Q: The target is the dinitrogenase iron-molybdenum cofactor biosynthesis domain-containing protein from a Candidatus Bathyarchaeota archaeon: MVKLKIAVPTKAYAGLEDVVSEVFGKAKTFTIVEVENGQIRNVHVIDNPAASYDYGSGPVAVKTLADLKVDFVLAAELGPGASGLLEHHNIRKVLVKPNTKVSDAVKENVAKLKV

The starting nanobody, numbered sequentially along its chain, is: QVQLVESGGGSVQAGGSLRLSCAASGNTSDINYYGWFRQAPGKEREGVAALNLNIGKPYYADSVKGRFTVSLDNAKNTVYLQMNSLKPEDTALYYCAASEINFTSSYFGPSYFNYWGQGTQVTVSA

Co-folded model of the target and the binder:
């Protein structure tokens, strides 16, 4: 059984109906999608503690995702600092277009999200 | 595989009531939510009510709170939507839906639902 935990920076609380945020570190929320054998099985939304930071939001956001044991991030933009920190924590990244519906972003990329 | 069949639609005058039924069949053991959606002509499909089977908690769209009640008869695998104080704005094709996705939010958009019925028409005249 292949289980993956995917984080998507999002704009609000609609989960699968939300859209990919333009930004990663200061995104308002992260939508956490758990996929088992290519099927979405769990979805929950968290506030991003980094959203209110003046500085250093990228590292705080990555730490938050690492503590949640996230396997993949589907994001519109990732700076080299955030990308490096994600790599350090063995969190793989997939670049997606901003404002893509979360459900679409996950489904269109599920084949790329192999273990 | 889950099949959903709605019934109970029809025409009613404003202020009236209808009860929709949705018979679920097949392997329902992995269903976590049942929901009701509606689609009026020229509009997007919208969530009306949902029932979390794990905790027995219903959720309602603001536009129907206090007027509609969702419930489940577990023995019959049948979901009901009791619709009271109906308004012309409630006119739509009503869909039963089911989800195997576990989610803890009160949000219940169409992307959360795996199985859909064919719909039953509700028409409310002024």
């Amino acid at each position: 059984m292949v289980k993956l935990k995917i984080a998507v920076p999002t704009k609000a609380y609609a989960g699968l109906e939300d859209v990919v945020s333009e930004v990663f570190g200061k995104a308002k929320t992260f939508t956490i999608v758990e996929v088992e054998n290519g099927q979405i099985r769990n979805v929950h939304v968290i506030d991003n503690p980094a959203a209110s930071y003046d500085y250093g939001s990228g590292p705080v956001a990555v730490k938050t995702l690492a503590d949640l044991k996230v396997d993949f991030v589907l994001a519109a933009e990732l700076g080299p600092g955030a990308s490096g920190l994600l790599e350090h924590h063995n969190i793989r990244k997939v670049l997606v277009k901003p404002n893509t519906k979360v459900s679409d972003a996950v489904k269109e990329n599920v084949a790329k999200l192999k273990v | 595989q889950v099949q959903l069949v709605e019934s109970g639609g029809g025409s009613v005058q404003a202020g009236g009531s209808l009860r929709l039924s949705c018979a679920a069949s097949g392997n329902t053991s992995d269903i976590n939510y049942y929901g009701w959606f509606r689609q009026a002509p020229g509009k997007e499909r919208e969530g009306v009510a949902a029932l979390n089977l794990n905790i027995g908690k219903p959720y309602y769209a603001d536009s129907v709170k206090g007027r509609f009640t969702v419930s489940l008869d577990n023995a019959k695998n049948t979901v009901y939507l009791q619709m009271n104080s109906l308004k012309p704005e409630d006119t739509a094709l009503y869909y039963c839906a089911a989800s195997e996705i576990n989610f803890t939010s009160s949000y219940f958009g169409p992307s959360y639902f795996n199985y859909w019925g064919q719909g039953t028409q509700v028409t409310v005249s002024a």

A: Every structure and every effect on binding here comes from computation, not experiment.

Q: The reference is the best design so far, initially the starting one. Gain, loss or no change from P110H/Y112I in the binder's CDR3 loop?

A: A large predicted loss. In the reference, P110 only grazes the target's E17, while Y112 hydrogen-bonds to the backbone of target A14 and L16 and rests against G15, L16 and V43. The variant has no reliable pose. Isoleucine lacks tyrosine's hydroxyl, and histidine removes proline's constraint on the loop, but their effects cannot be separated.

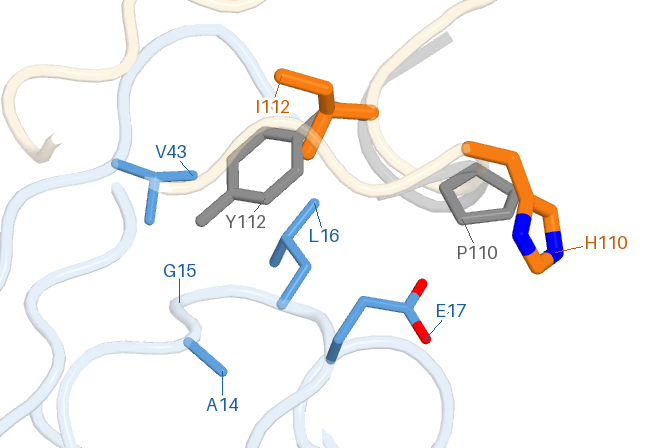
P110H/Y112I near target A14, G15, L16, E17 and V43, with old side chains gray, new ones orange and target residues blue. Only one of the repeated predictions is pictured each time, with dashes for its possible hydrogen bonds; the text counts only contacts that most of the models share.

Q: Where does the Y112T variant land relative to the reference?

A: Below it, in the prediction. Threonine keeps only the contact with target L16, apparently too short for tyrosine's hydrogen bonds. Binder I101 also loses its packing against target N42, and binder S111 against target L16.

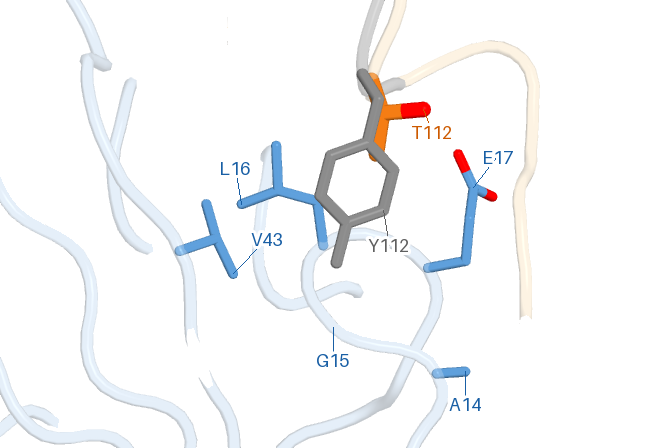
Y112T with target A14, G15, L16, E17 and V43.

Q: Is this binder improved by G109S?

A: It appears not; predicted binding worsens sharply. G109 has only a glancing contact with target E17, and the serine variant cannot be placed with confidence. The loop may need a backbone shape that glycine allows, or have no room for a side chain here.

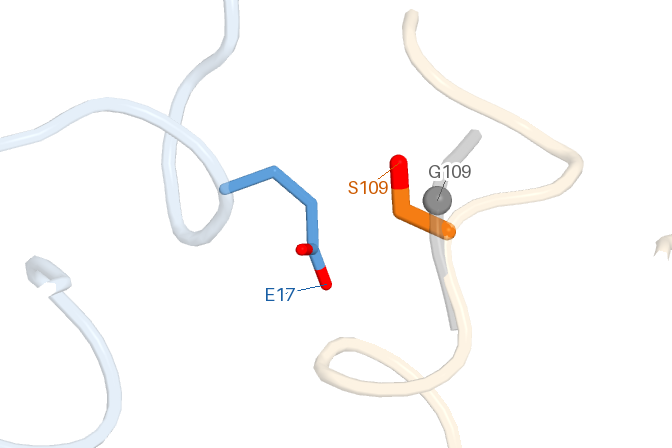
G109S beside target E17.

Q: Gain, loss or no change from F103W?

A: A predicted gain. The binder's phenylalanine hardly reaches target V43, whereas tryptophan packs against it. The larger ring probably covers more of this hydrophobic strand residue, outweighing a lost contact between binder I101 and target N42. This variant becomes the reference.

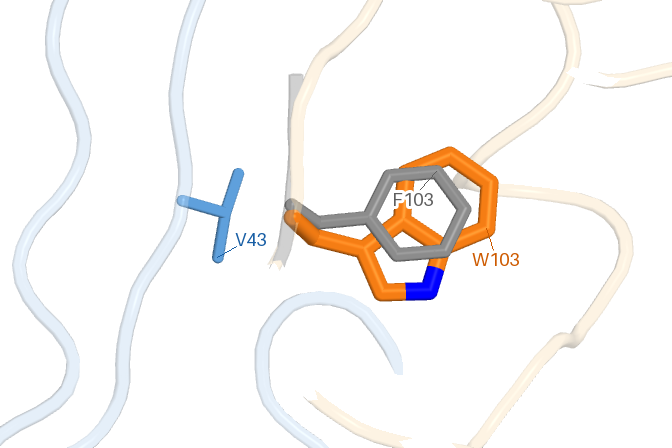
F103W beside target V43.

Q: Where does N102T land?

A: On par, as modelled, so N102 stays. Both asparagine and threonine form backbone-to-backbone hydrogen bonds with target R41 and V43. That pairing with the target's strand uses main-chain atoms, which may explain why the side chain can change.

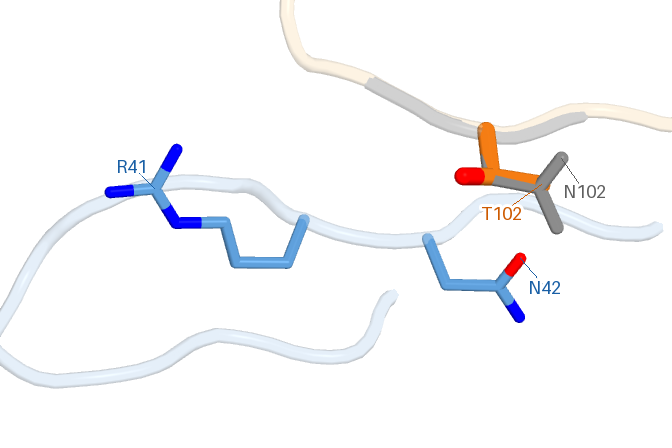
N102T with target R41 and N42.

Q: Is the binder improved by E100Y/Y112N?

A: It appears so; predicted binding improves. Binder position 100 trades a salt bridge with target R41 for packing against Q39 and R41, whose long side chains offer a surface for an aromatic ring. Asparagine at 112 gives up tyrosine's hydrogen bonds and packing, merely brushing target L16 and E17. This step alone cannot divide the credit, and both replacements enter the reference.

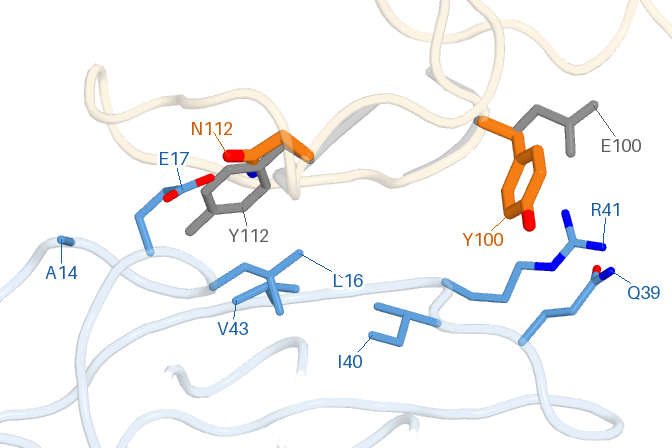
E100Y/Y112N with target A14, L16, E17, Q39, R41 and V43.

Q: Gain, loss or no change from S111T?

A: A large computed loss. Binder S111 packs against target L16 and E17 and hydrogen-bonds to E17 and to the target's helical S103. Threonine keeps the bonds to E17 but loses the L16 contact, and only packs against S103. Its extra methyl group may misalign the hydroxyl in a tight site. A new hydrogen bond from binder Y100 to target Q39 does not make up the difference.

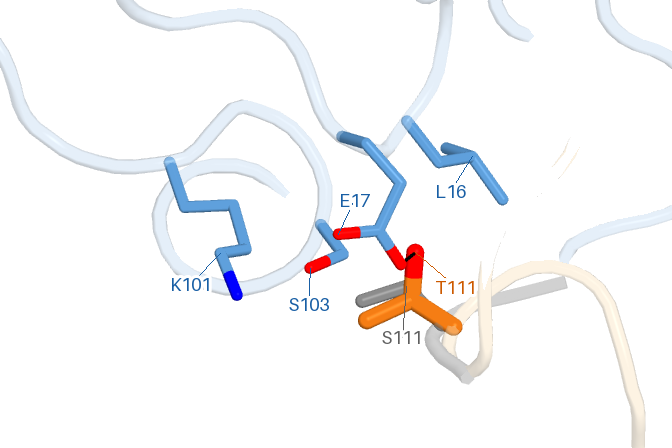
S111T with target L16, E17, K101 and S103.

Q: Where does the reversion N112Y land?

A: On par in the prediction, so N112 stays. Tyrosine regains its hydrogen bonds to the backbone of target A14 and L16 and packs against L16, E17 and V43, yet brings no clear benefit over asparagine's faint contacts. The contacts do not explain the tie. It does suggest that E100Y supplies the gain from E100Y/Y112N.

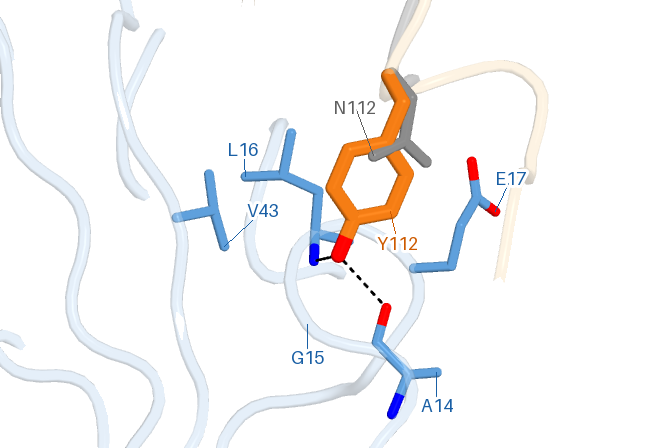
N112Y with target A14, G15, L16, E17 and V43.

Q: Is the binder improved by W103I/G109K?

A: It appears not; predicted binding falls steeply, with no dependable pose. The replacements remove the ring lying on target V43 and put a long, charged side chain where glycine skims target E17. Either could be responsible, though serine's effect at 109 suggests that losing glycine may be enough.

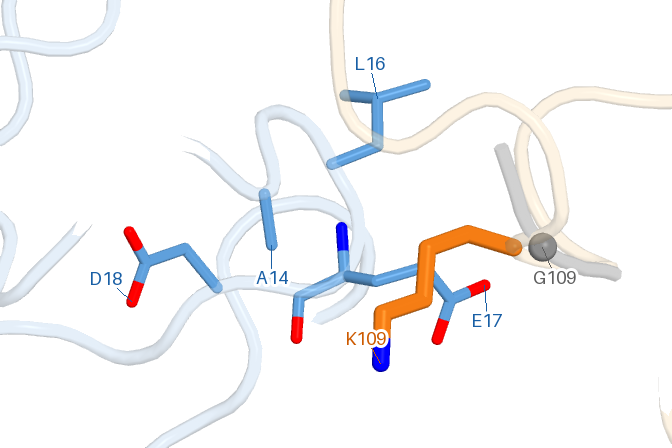
G109K laid onto the earlier design's pose, near target A14, L16, E17 and D18.

Q: Gain, loss or no change from Y100G/N112Y?

A: A predicted loss. Glycine gives up the packing on target Q39 and R41, leaving a trace of contact with R41, while Y112 recovers its bonds to the target's A14 and L16 backbone. Since N112Y alone is neutral, the loss points to the missing ring at 100.

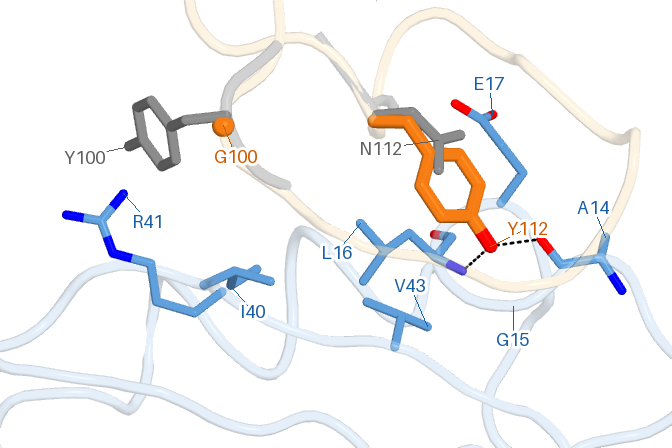
Y100G/N112Y with target A14, L16, E17, R41 and V43.

Q: Where does N102P land?

A: Far below the reference, by computation. Binder N102 pairs with the backbone of target R41 and V43 and, in this reference, also hydrogen-bonds to N42. The proline variant yields no convincing pose. Unlike asparagine and threonine, proline has no backbone NH to donate, so it probably breaks the strand pairing.

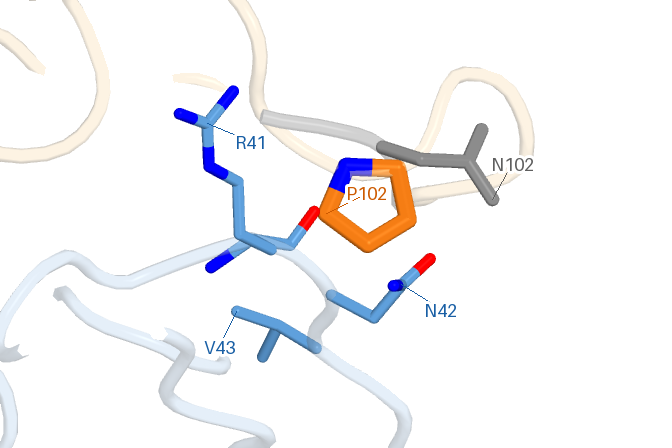
N102P laid onto the earlier design's pose, beside target R41, N42 and V43.

Q: Is the binder improved by S111D?

A: It appears not; modelled binding worsens. Aspartate keeps the backbone hydrogen bond to target E17 and a bond to target S103, and adds a salt bridge with target K101. However, it loses serine's packing on L16 and brings a negative charge close to E17. Repulsion and the poorer fit plausibly outweigh the salt bridge.

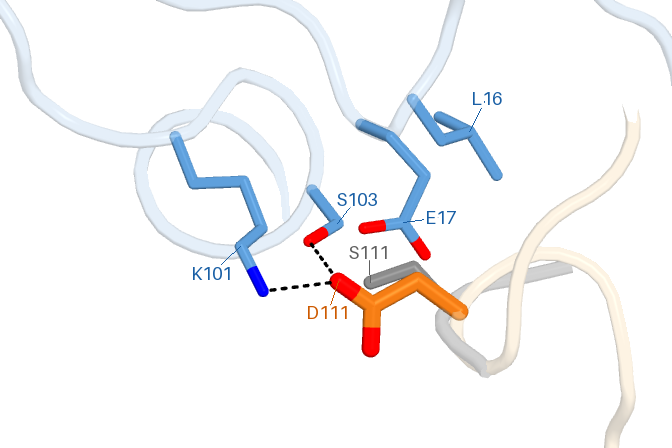
S111D with target L16, E17, K101 and S103.

Q: Gain, loss or no change from N112R?

A: A large predicted loss. Asparagine sits lightly against target L16 and E17, and with arginine no trustworthy pose emerges. An opposite charge near E17 is evidently not enough. Size alone is an unlikely cause, since tyrosine fits, so arginine's charge or shape may be at fault.

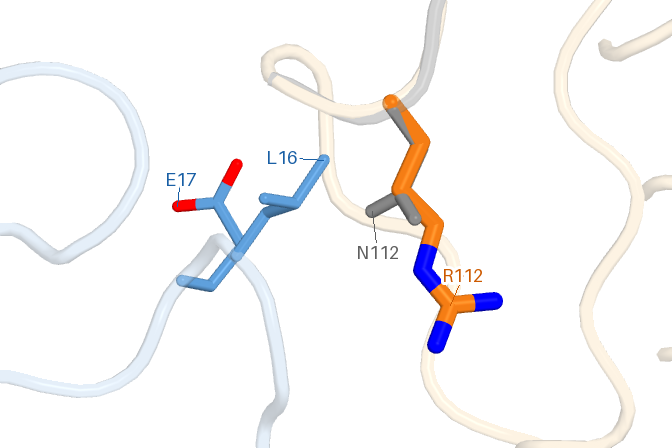
N112R laid onto the earlier design's pose, near target L16 and E17.

Q: Where does W103Y land?

A: Far below the reference in the prediction. Tyrosine still packs against target V43, and binder I101 and T104 gain contacts along the target's N42 to H44 stretch. Binder S111, though, loses its hydrogen bond to target S103. The loop may shift unfavorably, but the contacts do not fully explain so large a drop.

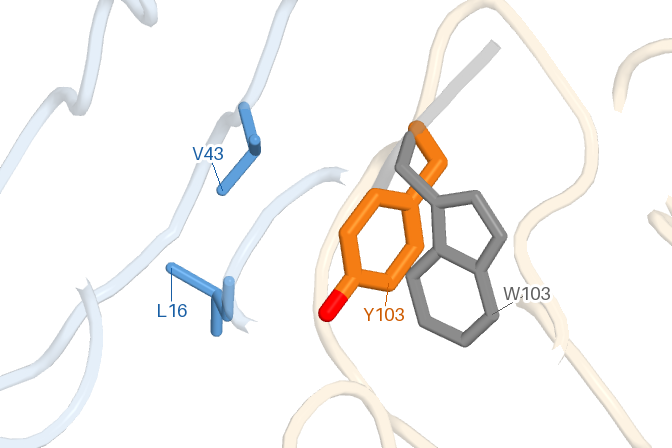
W103Y with target L16 and V43.

Q: Is the binder improved by Y100D/N112D?

A: It appears not; predicted binding is much worse, and the pose is uncertain. Aspartate at 100 removes the ring from target Q39 and R41, while aspartate at 112 would put a negative charge near target E17. Both could hurt, and this step cannot apportion the loss.

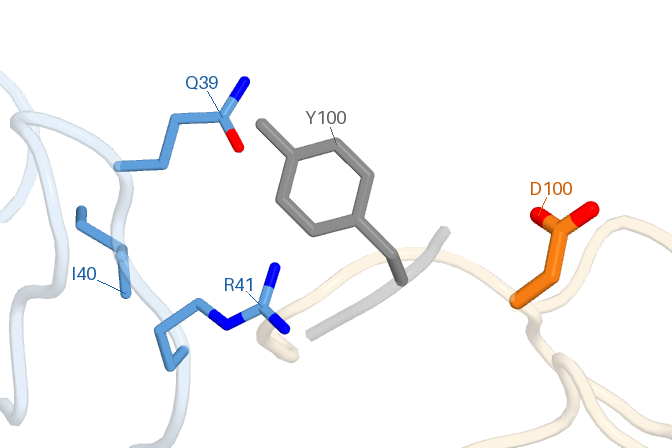
Y100D with target Q39, I40 and R41.

Q: Gain, loss or no change from S111G?

A: A large modelled loss. Glycine retains only the backbone hydrogen bond to target E17, losing serine's packing on L16 and E17 and its other bonds to E17 and target S103. Together with threonine and aspartate, this suggests a site that needs a small, uncharged hydroxyl side chain.

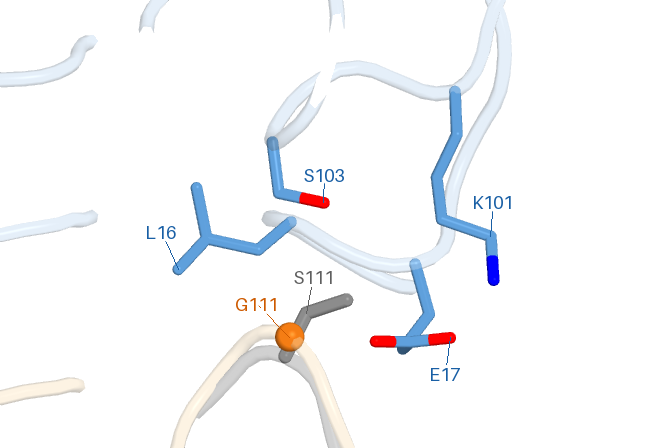
S111G with target L16, E17, K101 and S103.

Q: Which design comes out best overall?

A: The one carrying E100Y/F103W/Y112N. It is predicted to bind far better than the starting nanobody, with moderate confidence in its interface. Its sequence is: QVQLVESGGGSVQAGGSLRLSCAASGNTSDINYYGWFRQAPGKEREGVAALNLNIGKPYYADSVKGRFTVSLDNAKNTVYLQMNSLKPEDTALYYCAASYINWTSSYFGPSNFNYWGQGTQVTVSA

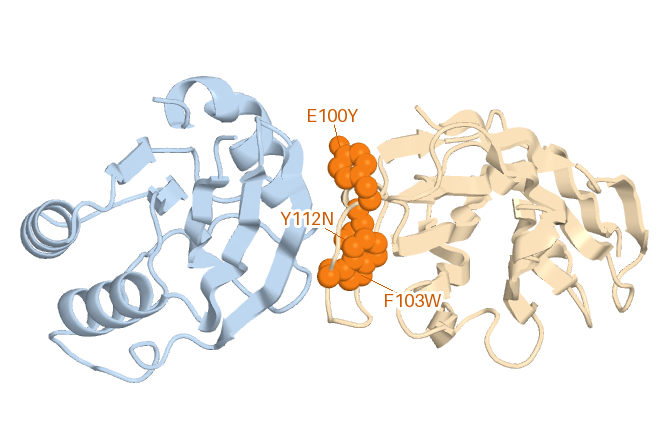
The final complex, with the target pale blue, the binder pale orange and side chains that differ from the start as orange spheres.

Q: What does this target want from a binder?

A: The predictions favor a CDR3 that grips both the target's Q39 to V43 strand and its loop around A14 to E17. Along the strand, they favor tyrosine at binder position 100 against Q39 and R41, and tryptophan at 103 against V43. Between them, position 102 needs a backbone able to pair with the strand, which asparagine and threonine both provide. Binder I101 packs on target I40 and binder Y107 on target A14, though neither is varied here.

On the loop side, the predictions favor glycine at binder position 109 and serine at 111, whose hydrogen bonds reach target E17 and S103. Asparagine and tyrosine do equally well at 112 when 100 is tyrosine.

They disfavor glycine at 100, proline at 102, tyrosine at 103, replacing G109 or S111, and threonine or arginine at 112. Extra contacts or a salt bridge do not by themselves mean better predicted binding on this surface.